# Antibody Fv variants against a Nocardia DUF4873 domain-containing protein

The target is a DUF4873 domain-containing protein from Nocardia: MTDYDYVGPATVTVGGRDIAVELVLRGHFQGIDGIYRWYGRIRPNPELATAVGDRAEGTVETSFGTAAAVFGDLDFWDRYRVSGRSTPPFFVPKCLADLDDPATTG

The starting Fv, with its heavy and light chains each numbered sequentially, is: VH: EVQLVQSGAEVKKPGESLKISCRGSGYIFTLYFMGWVRQMPGKGLEWMGIIHPRSSQVRYSPSFQGQVTISADKSINTAYLQWSSLKASDTAMYYCARDELEGVELYVYDDYWGQGTLVTVSS VL: DIQMTQSPSSLSASVGDRVTITCRASQSVGLSFNWYQQKPGKTPKLLIYAASSLYSGVPSRFSGSGSGTDFTLTISSLQPEDFATYYCQQSLIDKPWSFGQGTKVEIK

Here is the predicted structure of the unmutated complex.
């Protein structure tokens, strides 16, 4: 079982179309070049297949943010690979301050 | 009313070839995967492999790799299991089963099964 | 290869009994785990998927639990139609799948 940094809904924008999808994402820092790289798989989605075809560029939006992404490389299960660099569309804690902001009391 | 209808029982001799079929109806054939399962007489279920009917890509159990061929003809919603040279040890019930995918992490399960095809191989 | 070992291989029980069947995977399968029922001479039927999710139309007396390597199927009050053989299955999407050897539930 693979540990994921994000599991859940997202909105993919490709070719001017917004498509609701479900996906799993994970990422890591590349220590040599200092670039955060992230990637994942999108649950089979016929509307997405129509929009992406073999390969497309667009964006991925979650509740944590929006990032530029590349879509392609269907696997055996008809899941598109999604990938990107730098700021991911999910939360990456960098320090303890990210966890205890008192301004968000509800 | 999803149905998987398999071809009829077969009585064969060792060395003969055989191709059995599984026809799906009541759903869009290319949107689901199709698995094959062997059950030897008095024994349990053995997973043989799975086909993606749209692409024709197949994944085999290591125990069956090179022993059988799994294929599909999506124009007639049919999956196949075939042997080039049958052995007496191939005597068994063979089931096809539709594989459904659930959730983002893809929990896969066999929600509909064919009625089975009995293959008897004896001299 | 992930080996699935069921316990017990067979059991005898009476109508109304609580029946518990276990299945152990040789390595973690997370929640990629299913239970099937097969009556003599009949096609297998799905009972539980994703370890604990009850398949549509399956009576609520059936329940599944566990994750990783240890899984349990429970029949809270055994009925006459529940006498069958039960199979566990792991279905990890990046591994060859496998069934347990089966557990036969017989009338006492």
């Amino acid at each position: 079982m693979t540990d994921y940094d994000y599991v859940g809904p997202a909105t993919v924008t490709v070719g001017g179309r917004d498509i609701a999808v479900e996906l799993v994402l994970r990422g890591h820092f590349q220590g040599i070049d200092g670039i955060y790289r992230w990637y994942g798989r999108i649950r089979p989605n016929p509307e997405l297949a129509t929009a992406v075809g073999d390969r497309a560029e667009g964006t991925v939006e979650t509740s944590f943010g929006t990032a530029a992404a590349v879509f392609g490389d269907l696997d055996f299960w008809d899941r598109y690979r999604v990938s990107g660099r730098s700021t991911p569309p999910f939360f990456v804690p960098k320090c303890l301050a990210d966890l205890d902001d008192p301004a968000t009391t509800g | 009313e999803v149905q998987l209808v398999q071809s009829g029982a077969e009585v064969k001799k060792p060395g003969e070839s055989l191709k059995i079929s599984c026809r799906g109806s009541g759903y869009i054939f290319t949107l689901y995967f199709m698995g094959w399962v062997r059950q030897m007489p008095g024994k349990g279920l053995e997973w043989m492999g799975i086909i993606h009917p749209r692409s024709s890509q197949v994944r085999y159990s290591p125990s069956f790799q090179g022993q059988v061929t799994i294929s599909a003809d999506k124009s007639i919603n049919t999956a196949y299991l075939q042997w080039s040279s049958l052995k007496a040890s191939d005597t068994a019930m063979y089931y096809c089963a539709r594989d459904e995918l659930e959730g983002v992490e893809l929990y896969v399960y066999d929600d509909y099964w064919g009625q089975g095809t009995l293959v008897t191989v004896s001299s | 290869d992930i080996q699935m070992t069921q316990s017990p291989s067979s059991l005898s029980a009476s109508v109304g009994d609580r029946v518990t069947i276990t299945c152990r995977a040789s390595q973690s399968v997370g929640l990629s785990f299913n239970w099937y029922q097969q009556k003599p001479g009949k096609t297998p039927k799905l009972l539980i998927y994703a370890a604990s999710s009850l398949y549509s139309g399956v009576p609520s007396r059936f329940s599944g639990s566990g994750s990783g390597t240890d899984f349990t199927l429970t029949i809270s009050s055994l009925q006459p139609e529940d006498f069958a053989t039960y199979y566990c299955q792991q279905s990890l999407i990046d591994k060859p799948w496998s069934f347990g050897q089966g557990t036969k539930v017989e009338i006492k």

All structures and binding effects described here are computed and await testing in the laboratory.

1. The heavy R54Y and L101Y variant is predicted to bind the target far worse than its parent, the starting design. In the parent, heavy Arg54 in CDR-H2 forms a salt bridge with target Asp78, and heavy Leu101 in CDR-H3 makes a backbone hydrogen bond to target Arg43. Tyrosine cannot supply the positive charge, but the variant has no reliable pose, and the loss cannot be assigned to either edit.

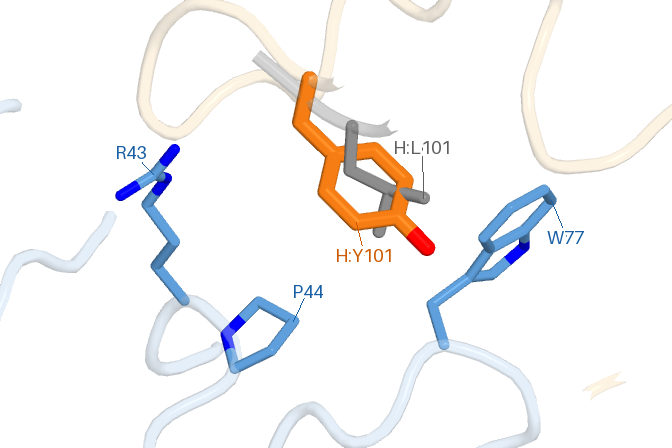
Heavy L101Y is shown with target Arg43, Pro44 and Trp77, with the old side chain in gray, the new one in orange and the target residues in blue. In every panel, a dashed line is a polar contact in that particular model; some don't hold up in repeat predictions, and the text doesn't count them.

2. Carrying heavy F33W, the binder is expected to attach much less firmly. Heavy Phe33 in CDR-H1 lies against Phe76 and Trp77, neighboring aromatic residues in a target loop. The larger indole may be harder to accommodate there, although the variant cannot be placed with enough confidence to tell.

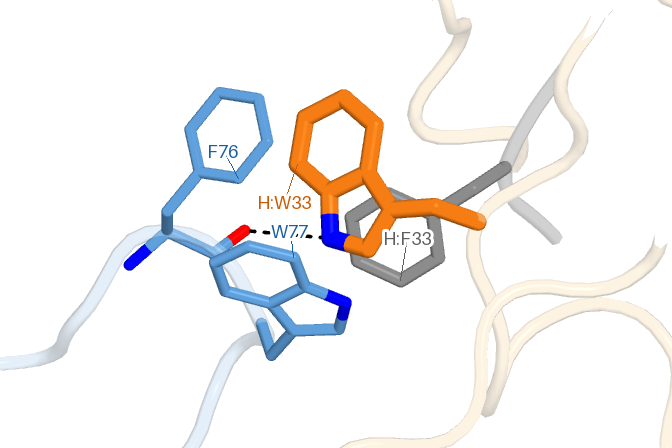
Heavy F33W is shown with target Phe76 and Trp77.

3. Heavy H52N renders the binder more potent in predicted binding. Heavy His52 in CDR-H2 rests against target Phe76 and hydrogen-bonds to Asp78. Asparagine keeps these contacts and adds a hydrogen bond to the Phe76 backbone, suggesting that its compact amide suits the polar groups of this loop. Heavy Arg54 also gains packing against target Asp78, while heavy Val104 loses contact with target Val7. This variant becomes the parent.

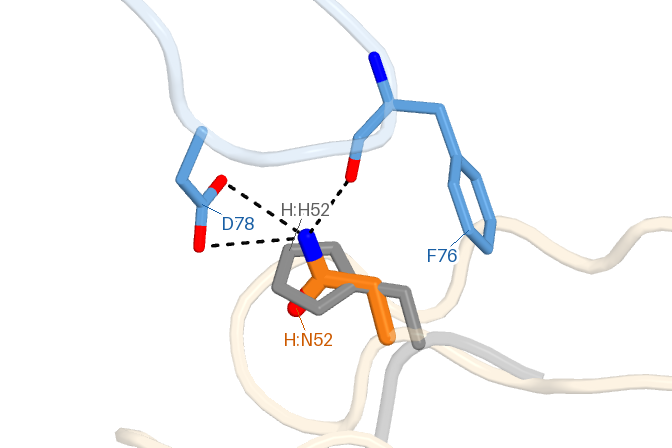
Heavy H52N is shown with target Phe76 and Asp78.

4. The heavy R54Y variant binds worse in the model. Heavy Arg54 both packs against target Asp78 and pairs with its negative charge, whereas the neutral tyrosine only grazes it. Loss of the salt bridge is the likely cost.

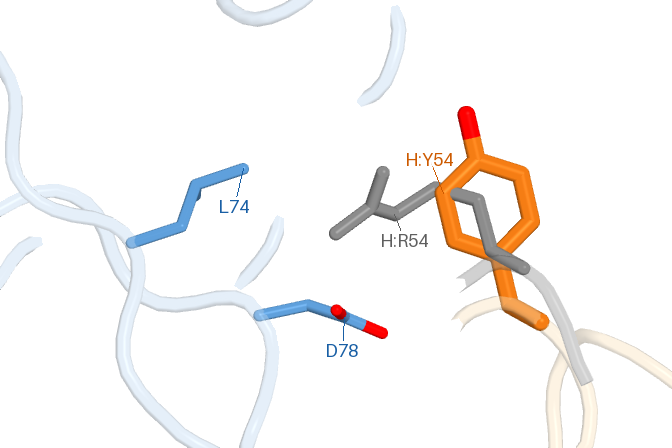
Heavy R54Y is shown with target Leu74 and Asp78.

5. With heavy I51G and light I93S, the binder is predicted to attach less firmly. Heavy position 51 in CDR-H2 only skims target Phe76 with either residue. Light Ser93 in CDR-L3 keeps the isoleucine's packing and backbone hydrogen bond with target Trp77. Heavy Gly103 loses its backbone hydrogen bond to target Arg43, while heavy Leu101 and Val104 gain contact with target Pro44 and Val7, respectively. A looser CDR-H2 or a smaller nonpolar surface against the tryptophan could be responsible.

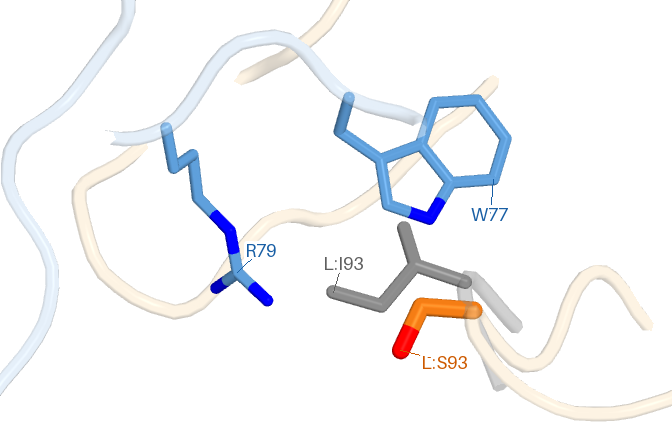
Light I93S is shown with target Trp77 and Arg79.

6. Heavy F33Y and L106W together lower the computed binding strength. Heavy Tyr33 retains the aromatic packing and adds a hydrogen bond to the backbone of target Trp77. Heavy Leu106 in CDR-H3 lies against target Trp77 and Arg79; its replacement leaves Trp77 and contacts Val24, Arg41, Arg43 and Arg79. Heavy Val104 regains target Val7, but heavy Arg54 loses its packing on target Asp78. The new contacts apparently do not compensate for those lost, though neither edit is isolated here.

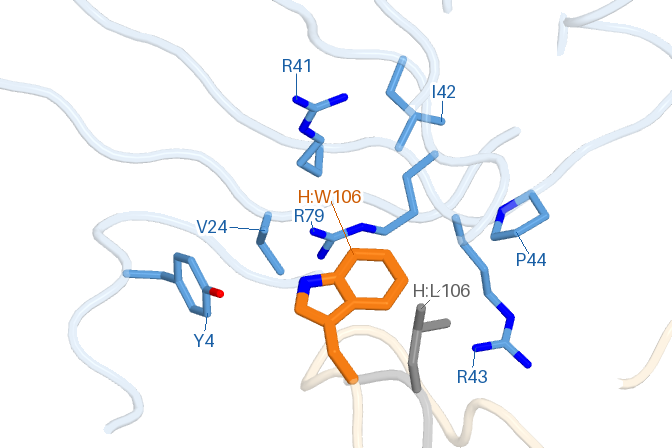
Heavy L106W is shown with target residues including Val24, Arg41, Arg43 and Arg79.

7. The heavy I50V and V58I variant is modelled as a weaker binder. Heavy Ile50 reaches both target Phe76 and Trp77, but valine, one carbon smaller, reaches only Phe76. Heavy position 58, also in CDR-H2, remains marginal to target Phe76. Reduced cover of the tryptophan is a plausible cause, although the edits are tested only together.

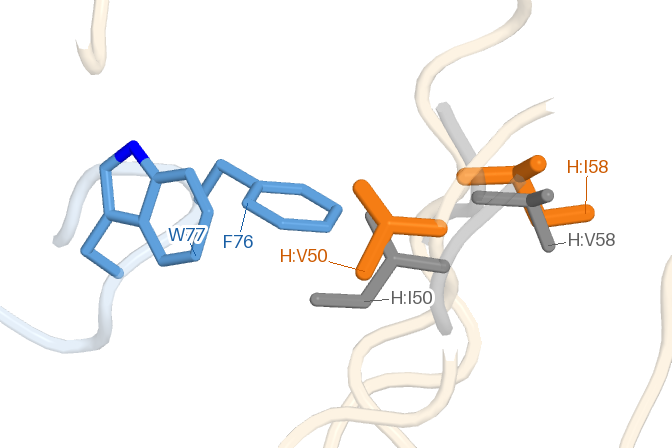
Heavy I50V and V58I are shown with target Phe76 and Trp77.

8. Carrying heavy G103L, the binder is expected to hold the target far less firmly. Heavy Gly103 in CDR-H3 makes a backbone hydrogen bond to target Arg43, which leucine replaces with packing. Heavy Leu101 also loses its bond to that arginine, and heavy Val104 loses contact with Glu22 and Leu23 on a target strand. These wider losses suggest that the loop's fit depends on glycine's small size or backbone freedom.

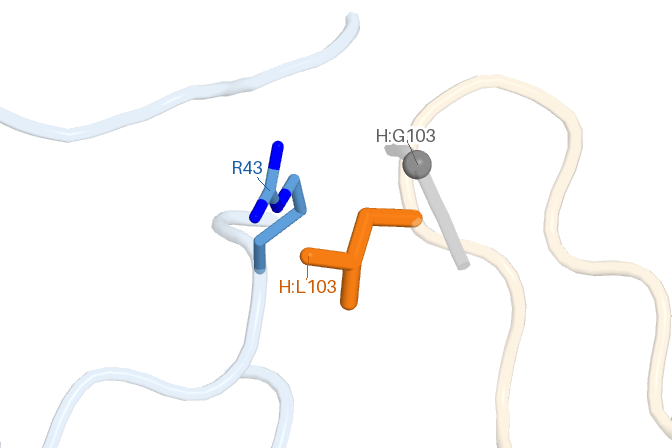
Heavy G103L is shown with target Arg43.

9. Heavy F33W and L101F make the binder less potent in predicted binding. In this variant heavy Trp33 can be placed: it packs against target Phe76, Trp77 and Asp78 and hydrogen-bonds to the Phe76 backbone. Heavy Phe101 contacts target Arg43 and Pro44 but lacks the leucine's backbone hydrogen bond, and heavy Arg54 loses its packing on target Asp78. The larger rings may gain contacts at their neighbors' expense, with the share of each unresolved.

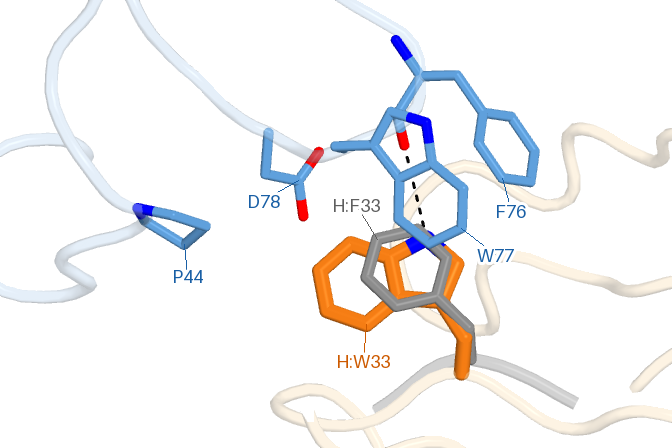
Heavy F33W is shown with target Pro44, Phe76, Trp77 and Asp78.

10. The heavy F33Y variant is computed to bind worse. Tyrosine keeps the packing on target Phe76 and Trp77 and adds hydrogen bonds to the Trp77 backbone and Asp78, but heavy Leu101 loses its backbone bond to target Arg43. Both tyrosine and tryptophan fare worse at heavy position 33, suggesting that the site prefers a plain phenyl ring to a larger one with a polar group.

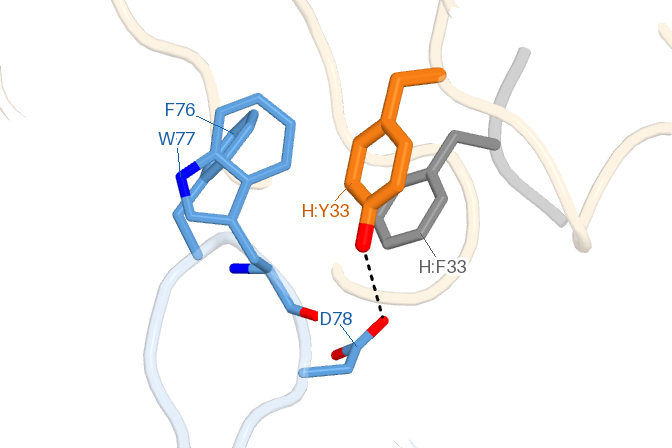
Heavy F33Y is shown with target Phe76, Trp77 and Asp78.

11. With heavy L101E and E102L, predicted attachment is much weaker. The edits swap neighboring CDR-H3 residues: in the parent, Leu101 bonds through its backbone to target Arg43, which Glu102 only brushes. Moving the charge may disturb the loop, but no dependable pose is available to test this.

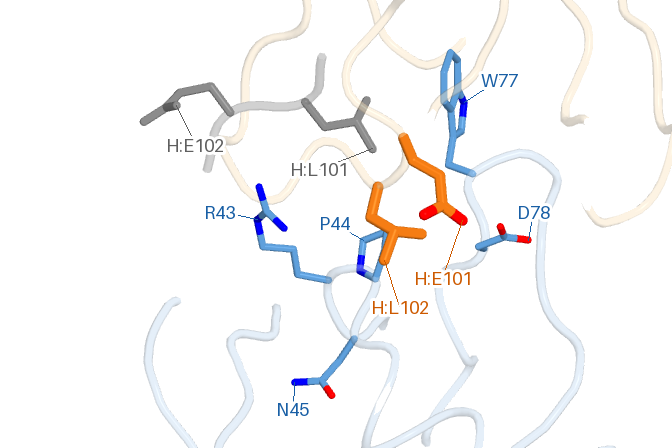
Heavy L101E and E102L are laid onto the parent's pose, with target residues including Arg43, Pro44 and Trp77.

12. Heavy L31R leaves the modelled binding strength about the same. Heavy Leu31 in CDR-H1 scarcely meets Pro46 in a target helix, while the longer arginine lies against it. This contact appears to add little, and the parent is retained.

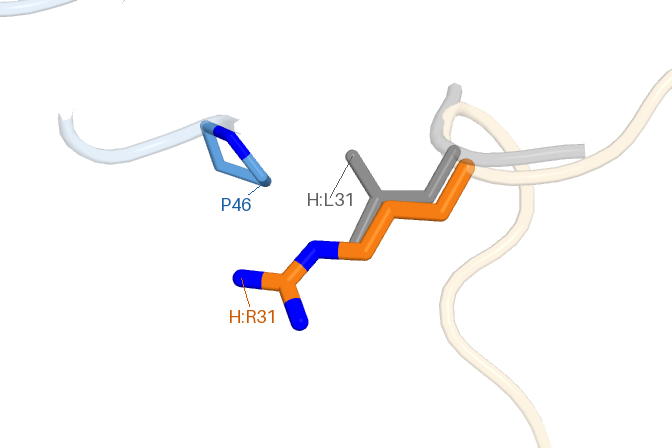
Heavy L31R is shown with target Pro46.

13. The light I93L variant is predicted to bind about as well as the parent. Leucine preserves the packing and backbone hydrogen bond with target Trp77, consistent with its similar size and nonpolar character. Heavy Leu106 gains contact with target Pro44, without evident benefit. The edit is not carried forward.

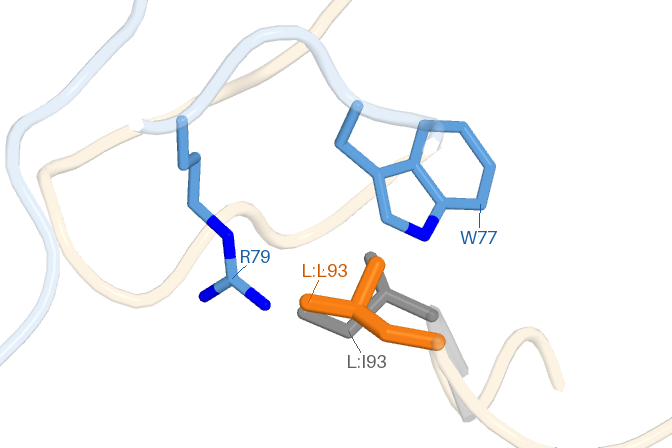
Light I93L is shown with target Trp77 and Arg79.

14. Carrying light I93Y, the binder is expected to attach less firmly. Tyrosine has the same kinds of contact with target Trp77 as isoleucine, so these do not explain the decline. Together with the leucine and serine variants, the result suggests a preference for a medium-sized aliphatic side chain, though serine is never tested alone.

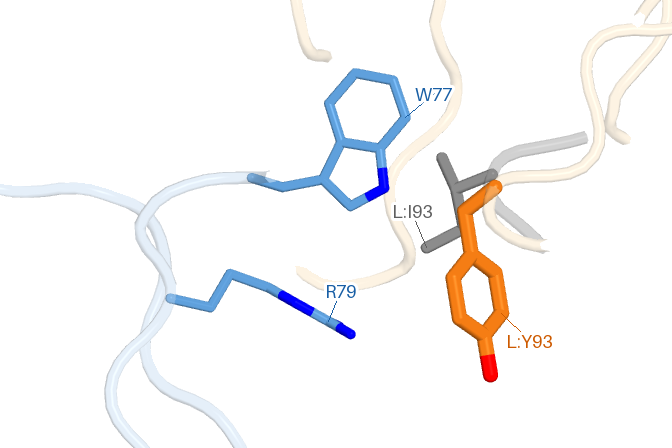
Light I93Y is shown with target Trp77 and Arg79.

15. Heavy N52K and L106R render the binder far less potent in computed binding. The first edit removes the amide that bonds to target Phe76 and Asp78, and the second puts a positive charge where leucine packs against target Trp77 and Arg79. Lost hydrogen bonds or repulsion from that arginine could contribute, but the pose is too uncertain to say.

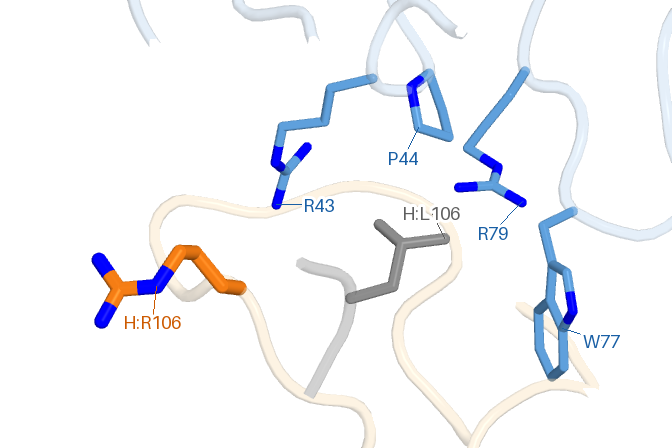
Heavy L106R is laid onto the parent's pose, with target Arg43, Pro44, Trp77 and Arg79.

16. The heavy L101W variant is predicted to bind far worse. Tryptophan packs against target Arg43 and Pro44 but loses the leucine's backbone hydrogen bond. Heavy Leu106 gains contact with target Pro44, while heavy Val108 loses target Trp77. The bulky ring probably shifts CDR-H3, which would also fit the weaker predictions for the paired variants with tyrosine or phenylalanine here.

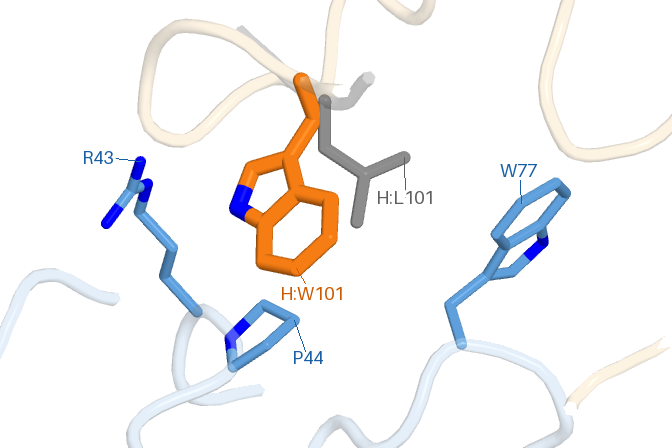
Heavy L101W is shown with target Arg43, Pro44 and Trp77.

17. With heavy E102A and E105I, the binder is expected to attach more firmly. Heavy position 102 remains marginal to target Arg43. Heavy Glu105 in CDR-H3 makes only slight contact with target Val7, whereas isoleucine packs against both Tyr4 and Val7. Heavy Leu101 gains target Pro44, and heavy Val104 regains target Val7. A nonpolar side chain plausibly suits this patch, and removing negative charge may help against an acidic target, but the contributions cannot be separated. Both edits are kept.

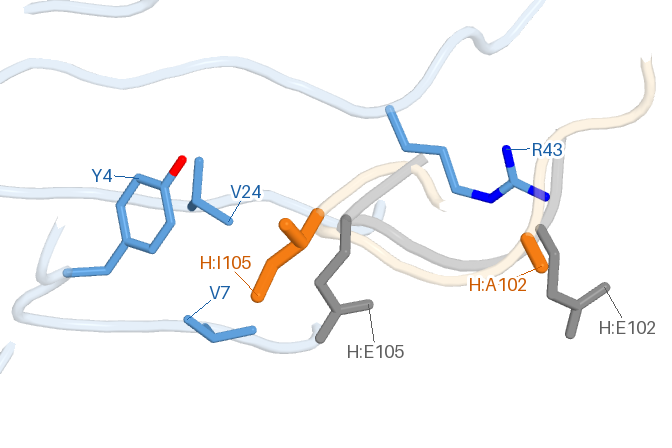
Heavy E105I and E102A are shown with target Tyr4, Val7, Val24 and Arg43.

The best design overall carries heavy H52N, E102A and E105I and is predicted to bind far better than the starting Fv, with moderate confidence in its modelled interface. Its sequence is: VH: EVQLVQSGAEVKKPGESLKISCRGSGYIFTLYFMGWVRQMPGKGLEWMGIINPRSSQVRYSPSFQGQVTISADKSINTAYLQWSSLKASDTAMYYCARDELAGVILYVYDDYWGQGTLVTVSS VL: DIQMTQSPSSLSASVGDRVTITCRASQSVGLSFNWYQQKPGKTPKLLIYAASSLYSGVPSRFSGSGSGTDFTLTISSLQPEDFATYYCQQSLIDKPWSFGQGTKVEIK

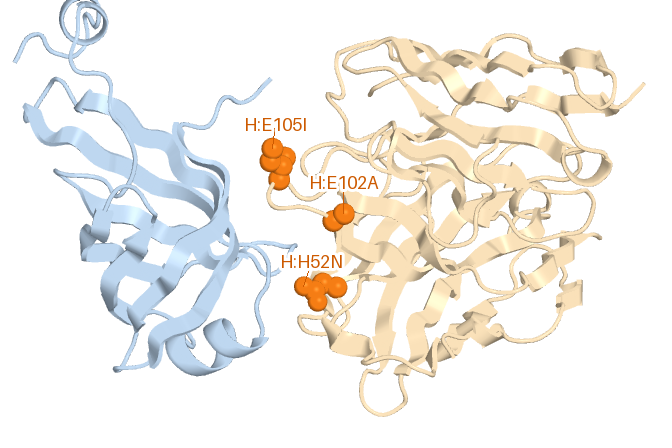
The final complex is shown with the target in pale blue, the binder in pale orange and the side chains that differ from the start as orange spheres.

The predictions favor a binder that surrounds target Phe76 and Trp77 with closely fitted, largely nonpolar side chains. Heavy Phe33 and Ile50 contact both rings, and heavy Leu101, Leu106 and Val108 join light Ile93 and Trp97 around the tryptophan, with leucine also tolerated at light position 93. Heavy Gln57 and Arg59 add packing on target Phe76. The polar side of this target loop favors a small amide at heavy position 52 and a positively charged arginine at heavy position 54 to pair with Asp78.

In CDR-H3, the predictions favor leucine at heavy position 101 beside target Arg43 and Pro44, glycine at 103, and aliphatic residues at 104 and 105 against the target surface formed by Tyr4, Val7 and Glu22 to Val24. Ile105 is supported only in combination with Ala102. The predictions argue against larger rings at heavy positions 33 and 101, tyrosine at light position 93, bulk at heavy position 103 and loss of the salt bridge to target Asp78. An added contact is a poor guide when it comes at the expense of an existing one.